A patch rich in lysine and arginine poses a mixed chemical problem, because each of these side chains carries a positive charge at the end of a hydrocarbon stem. The site studied here, on a Uma2 family endonuclease from Eubacteriales, set such residues among aromatic and acidic ones, mostly on helices and loops. The binder was a nanobody. All structures and binding effects were model predictions, and experiments might show otherwise.

Target sequence: MDKNNLGELLYAPTDVLLTEKDKPQPDIMFISKERLDIITDNYIKGAPDLVIEILSPSTGKWDRVKKSRLYYKHGVKEYWIVDPDYKVIEVFTPGEKNWNLFQSYDAEVILVSPLLSGLEIQLKDIFK

Starting nanobody: QVQLQESGGGSVQAGGSLRLSCVASGSTSGINETDWYRQAPGKQRELVAGIESNGDTDYGDFVKGRFTISRDNAKNTVYLQMDSLKPEDTAVYYCAAWEIPNPFYFETYWGHGTQVTVSS

This is the structural model for those sequences.
């Protein structure tokens, strides 16, 4: 069930200020309506609730694990890795020591966020 | 396996100082970074400061120069010097250690926490 205005969706390039030194630019992020005060004119002050990263041919293994750890470290509540070649999305939620895989979705499935009840995303909108 | 023990918490008046210690034991040679977190009642746990194995440091935006993280390798201990304390710094402070043994995996170890209370 899609409820009205759960929050804001934002796209790269938008800096997320996690620390004085760590300022990543997630491909897509979602910030719940209770936390919209972290959105400023030019950047986000703190961790988004949902981060979505889209793999590219140049994505290195170390870059992937470092970004994954960075988002886990700062309390991101839900993390998606999108593989555009295989048209698969893996949805992760925080575990005790690392991310836990919640579910994999392929292109023919409506993705439902376990954290953000009512948020539904058709995968065709991601895989354009 | 890594075990972490925090100490140095307590009560202090606003404007005061405290030094927290985090002693690591076990298989500590693989630790890539050690961080301090805090969690106040009803709030999310948030990063306060971190120190990498190479000595690089980083701080949460709210610290604004008031806290200093440092490490004594001989004692396997990471310190958080907290100066100019404010009532809003009241929280349980946690030590965390991170290992990234390969490009496919990271692992986090947590301490039990130490209470810091700052009264006005």
């Amino acid at each position: 069930m899609d409820k009205n205005n759960l929050g804001e969706l934002l796209y790269a390039p938008t800096d997320v200020l996690l620390t004085e030194k760590d300022k990543p630019q997630p491909d897509i992020m979602f910030i719940s309506k209770e936390r919209l005060d972290i959105i400023t004119d030019n950047y986000i002050k703190g961790a988004p609730d949902l981060v979505i990263e889209i793999l590219s041919p140049s994505t290195g293994k170390w870059d992937r694990v470092k970004k994954s750890r960075l988002y886990y470290k700062h309390g991101v509540k839900e993390y998606w890795i999108v593989d555009p070649d295989y048209k698969v999305i893996e949805v992760f939620t925080p575990g005790e020591k690392n991310w836990n895989l919640f579910q994999s979705y392929d292109a023919e499935v409506i993705l439902v966020s376990p954290l953000l009840s009512g948020l539904e995303i058709q995968l065709k909108d991601i895989f354009k | 396996q890594v075990q972490l023990q925090e100490s140095g918490g307590g009560s202090v008046q606003a404007g005061g100082s405290l030094r927290l210690s985090c002693v690591a034991s076990g298989s500590t040679s693989g630790i890539n970074e050690t961080d301090w977190y805090r969690q106040a009642p009803g709030k999310q746990r948030e990063l306060v400061a971190g120190i990498e194995s190479n000595g690089d440091t980083d701080y949460g935006d709210f610290v604004k120069g008031r806290f200093t993280i440092s490490r004594d390798n001989a004692k396997n201990t990471v310190y958080l010097q907290m100066d100019s304390l404010k009532p809003e710094d009241t929280a349980v402070y946690y030590c965390a250690a991170w290992e990234i043994p390969n490009p496919f995996y990271f692992e986090t170890y947590w301490g039990h926490g130490t209470q810091v209370t700052v009264s006005s």

Numbering was sequential along each chain. Each trial mutated the reference, meaning the best design so far, and was compared with it.

Trial 1 made P103->I in CDR3, where proline lay against target K61 and W62. Predicted binding went down relative to the reference. Isoleucine touched only W62, and binder I100 lost contact with target V65, suggesting that proline had helped shape the loop.

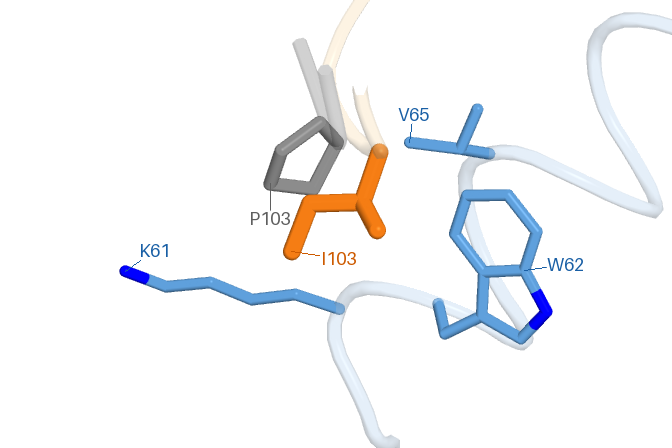
P103->I, with the old side chain in gray, the new one in orange, and target K61, W62 and V65 in blue. The close-ups each come from a single predicted structure, whose polar contacts are dashed; a bond that most other predictions lack is treated as absent in the text.

Trial 2 examined F106->T in CDR3, where phenylalanine nestled among target S68, R69, Y72, N98 and W99. Modelled binding worsened. Threonine made only a hydrogen bond to N98, which probably could not compensate for the ring's broad packing.

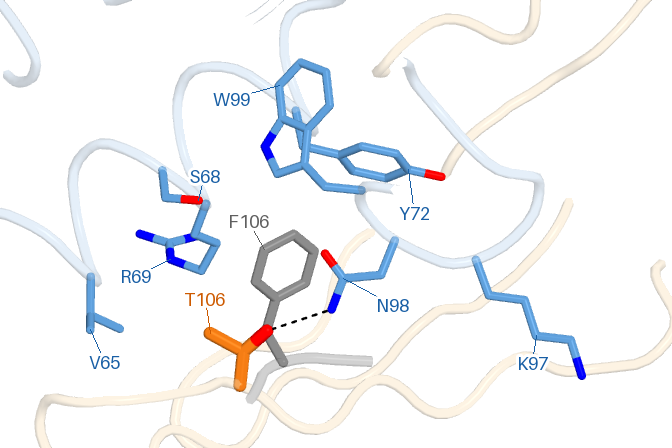
F106->T beside target S68, R69, Y72, N98 and W99.

Trial 3 introduced F104->Y at a CDR3 position resting on target K61. The variant's predicted affinity improved, and it became the reference. Tyrosine kept the packing and added a hydrogen bond to K61, apparently suiting both parts of the lysine. Elsewhere, binder D56 gained a salt bridge to target K21, while binder D35 lost one to target K73.

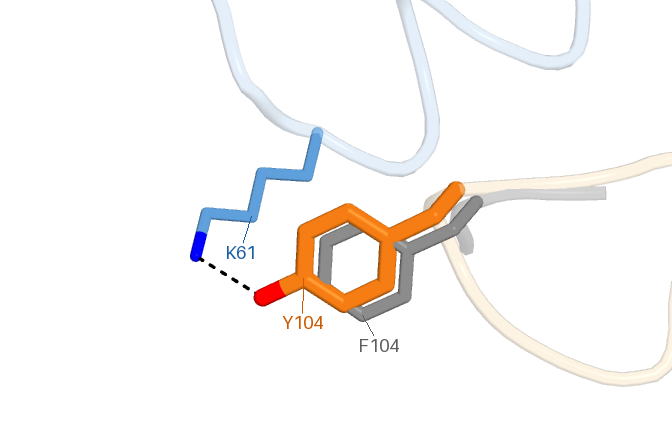
F104->Y beside target K61.

Trial 4 combined I100->L, F106->H and T108->S in CDR3. I100 had touched target W62, V65 and R69, F106 had covered the patch around target Y72, and T108 had hydrogen-bonded to the target K97 backbone. The modelled variant looked like a far worse binder than the reference. No reliable pose emerged, and the loss could not be assigned to one mutation.

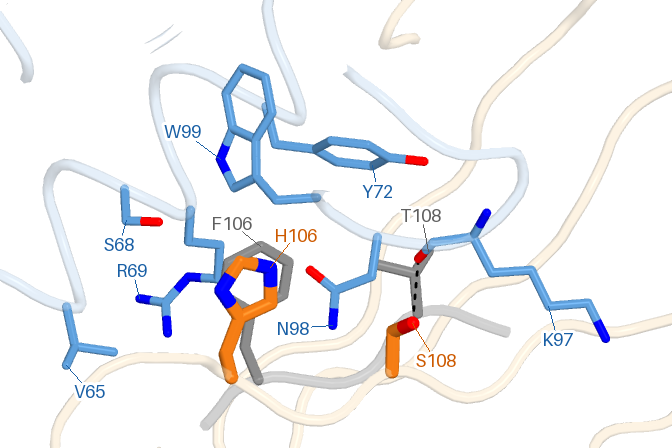
F106->H and T108->S near target R69, Y72, K97 and W99.

Trial 5 combined Y59->T in CDR2 with I100->V and F106->W. Y59 had only grazed target T19, whereas the other two had packed around target R69. The variant was predicted to bind far less strongly than the reference. Its placement was uncertain, leaving the three effects unresolved.

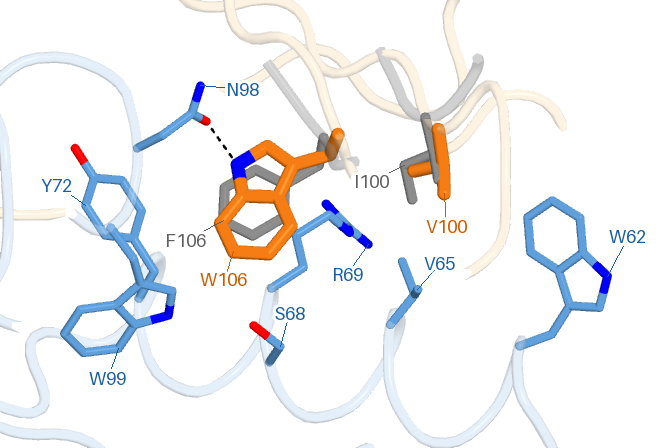
F106->W and I100->V near target W62, V65, R69 and Y72.

Trial 6 made F106->L alone, replacing the ring that touched target V65, S68, R69, Y72, N98 and W99. In predicted binding, this made the design far inferior to the reference. The complex could not be modelled with confidence. Together with the threonine result, this suggested that the patch needed a flat ring as well as hydrophobicity.

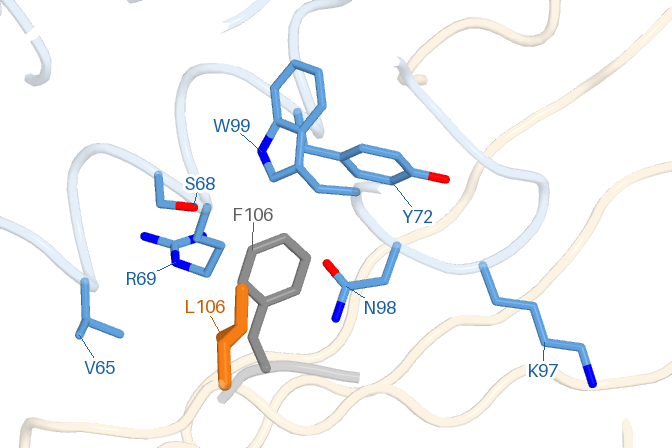
F106->L beside target S68, R69, Y72, N98 and W99.

Trial 7 introduced I100->D, where isoleucine contacted target W62, V65 and R69. Computed binding fell below that of the reference. Aspartate kept W62 and formed a salt bridge with R69, but no longer reached V65. The ion pair probably did not repay the cost of stripping water from a charge in partly nonpolar surroundings.

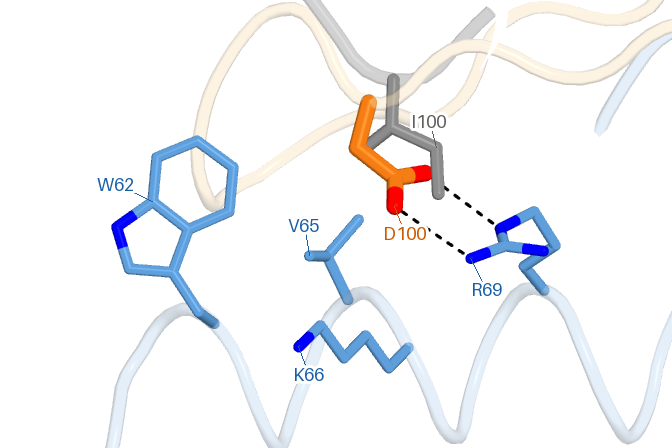
I100->D beside target W62, V65, K66 and R69.

Trial 8 examined W98->F in CDR3, where tryptophan lay across target R69, Y72 and K73. Predicted binding improved, and the mutation was carried forward. Phenylalanine kept the same partners, and binder E33 now also packed against K73. The smaller ring may have allowed a closer fit.

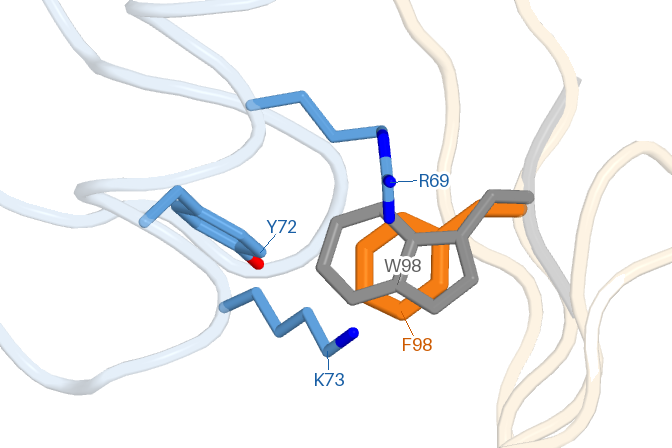
W98->F beside target R69, Y72 and K73.

Trial 9 made F98->Y, adding a hydroxyl to the ring that met target R69, Y72 and K73. Predicted affinity held steady, and the reference kept F98. Tyrosine made the same contacts, and binder W110 gained one with target E96. The hydroxyl seemed to be tolerated without finding a partner.

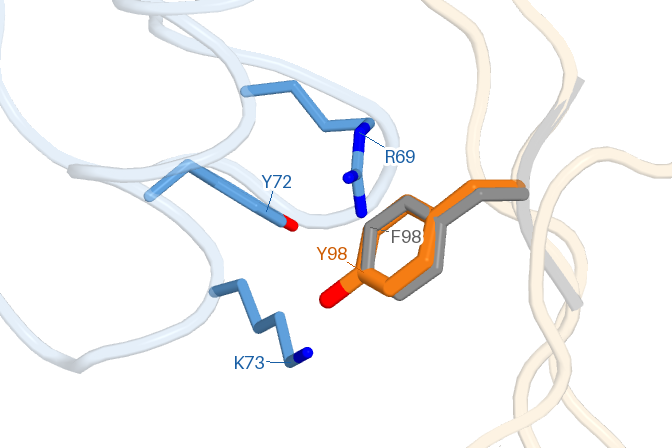
F98->Y beside target R69, Y72 and K73.

Trial 10 introduced F98->E against the same three target residues. In the model, this variant looked like a worse binder than the reference. Glutamate formed a salt bridge with R69 and touched K73 but lost Y72, and binder Y37 lost its hydrogen bond to the K73 backbone. Aromatic packing appeared to be worth more here than an added charge pair.

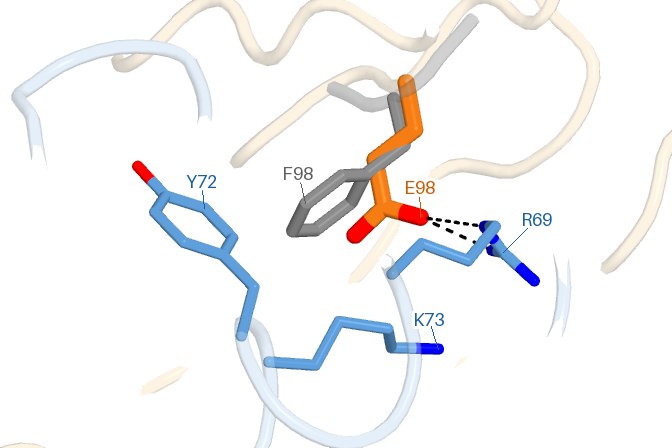
F98->E beside target R69, Y72 and K73.

Trial 11 made E33->R in CDR1, where glutamate formed salt bridges with target R69 and K73. The variant was computed to bind far less strongly than the reference. No dependable binding geometry was found, plausibly because arginine replaced attraction with repulsion.

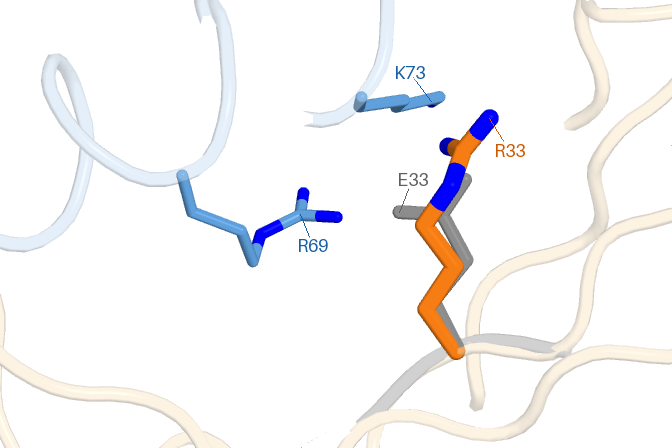
E33->R laid onto the earlier design's pose, beside target R69 and K73.

Trial 12 introduced D56->T in CDR2, where aspartate paired with target K21. For binding the target, the mutation was predicted to leave the design inferior to the reference. Threonine merely touched K21, and binder D58 traded a salt bridge with target K73 for a hydrogen bond to target T19. The lost ion pairs were the likely cause.

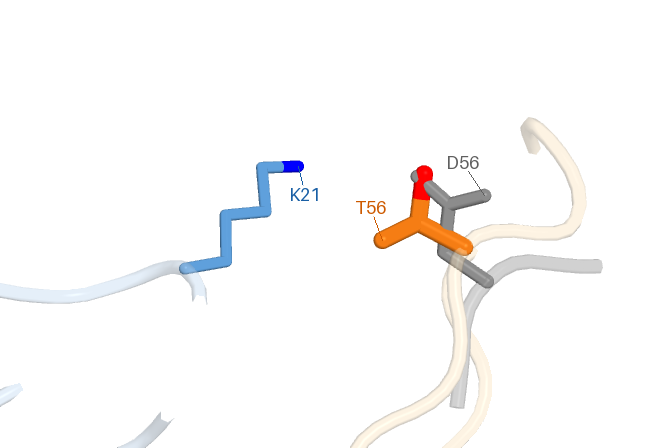
D56->T beside target K21.

Trial 13 made P103->M at the proline adjoining target K61 and W62. Modelled binding dropped relative to the reference. Methionine kept both partners, so the contacts did not explain the result. As with isoleucine, losing proline's restraint on the backbone may have mattered.

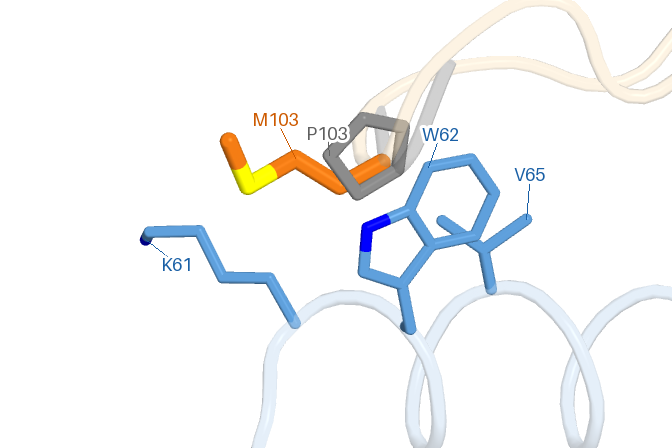
P103->M beside target K61, W62 and V65.

Trial 14 examined T108->E, where threonine leaned on target K97 and hydrogen-bonded to its backbone through both main chain and side chain. Predicted binding worsened sharply. The variant could not be placed reliably. Despite the nearby lysine, a longer, charged side chain may have disrupted the close backbone pairing.

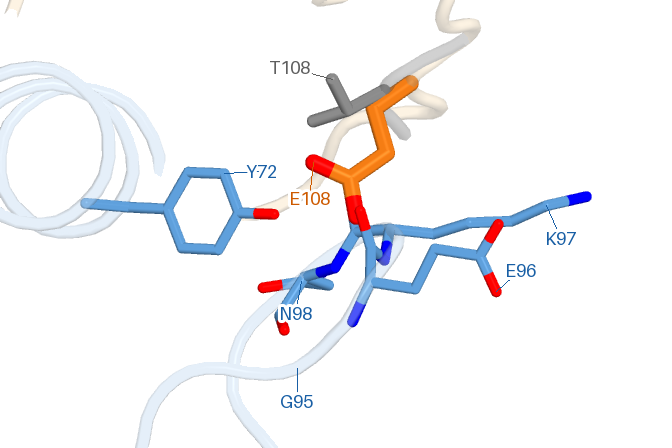
T108->E laid onto the earlier design's pose, near target Y72, E96 and K97.

Trial 15 combined D35->S in CDR1, E52->Q in CDR2 and T108->V in CDR3. D35 had only brushed target K73, E52 had lacked a steady partner, and T108 had held target K97. Predicted affinity improved, and the variant became the reference. V108 kept the main-chain hydrogen bond and packed against both K97 and target Y72, while S35 and Q52 made marginal contact with target K73 and D22, respectively. Binder E107 lost its salt bridge to K97. Added nonpolar packing or less negative charge near D22 could have helped, but no mutation was tested alone.

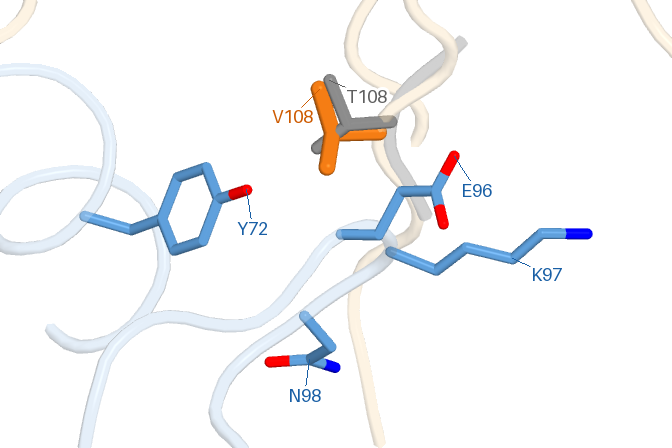
T108->V beside target Y72, E96, K97 and N98.

Trial 16 made E33->D, shortening the side chain that bridged target R69 and K73 and lay along the latter. The predictions made this variant look like a far worse binder than the reference. It yielded no trustworthy pose. Because the charge was unchanged, glutamate's reach probably mattered too.

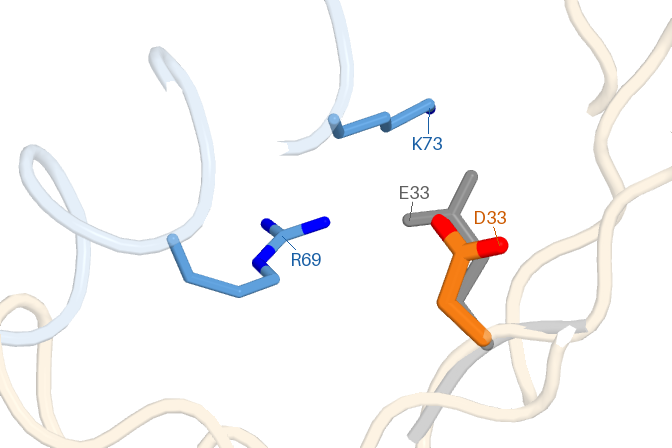
E33->D laid onto the earlier design's pose, beside target R69 and K73.

The best design came from trial 15 and carried D35->S, E52->Q, W98->F, F104->Y and T108->V. It was predicted to bind far better than the starting nanobody, with a confidently modelled interface.

Final sequence: QVQLQESGGGSVQAGGSLRLSCVASGSTSGINETSWYRQAPGKQRELVAGIQSNGDTDYGDFVKGRFTISRDNAKNTVYLQMDSLKPEDTAVYYCAAFEIPNPYYFEVYWGHGTQVTVSS

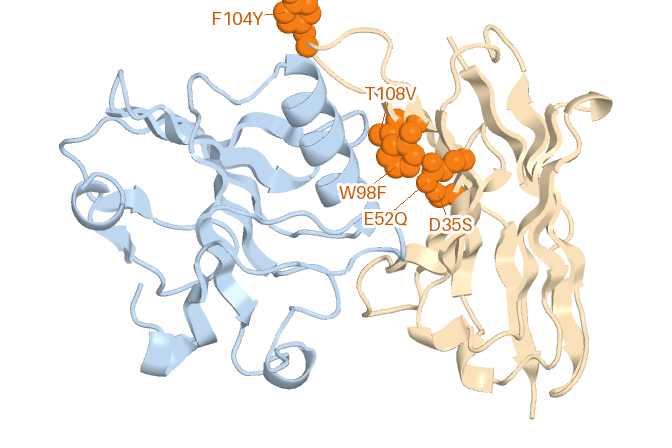
The final complex, with the target in pale blue, the binder in pale orange and the side chains that differ from the start as orange spheres.

Overall, the predictions favored a largely nonpolar CDR3 surface flanked by well-placed acids. On the binder, this meant phenylalanine at 106 for the patch around target Y72 and W99, phenylalanine or tyrosine at 98, isoleucine at 100, proline at 103, and tyrosine at 104 to hydrogen-bond with target K61. Binder position 108 paired with the target K97 backbone and suited a small branched residue, valine or threonine. The favored acids were glutamate at 33, reaching target R69 and K73, and aspartate at 56, facing target K21. Framework Y37, L47 and W110 and CDR2 D58 also contacted the target but were never varied.

The predictions disfavored removing the ring at binder position 106, replacing P103, shortening E33 or reversing its charge, and neutralizing D56. They also disfavored acids at 98, 100 and 108. Even on this basic site, a new salt bridge at 98 or 100 did not appear to make up for the packing it displaced.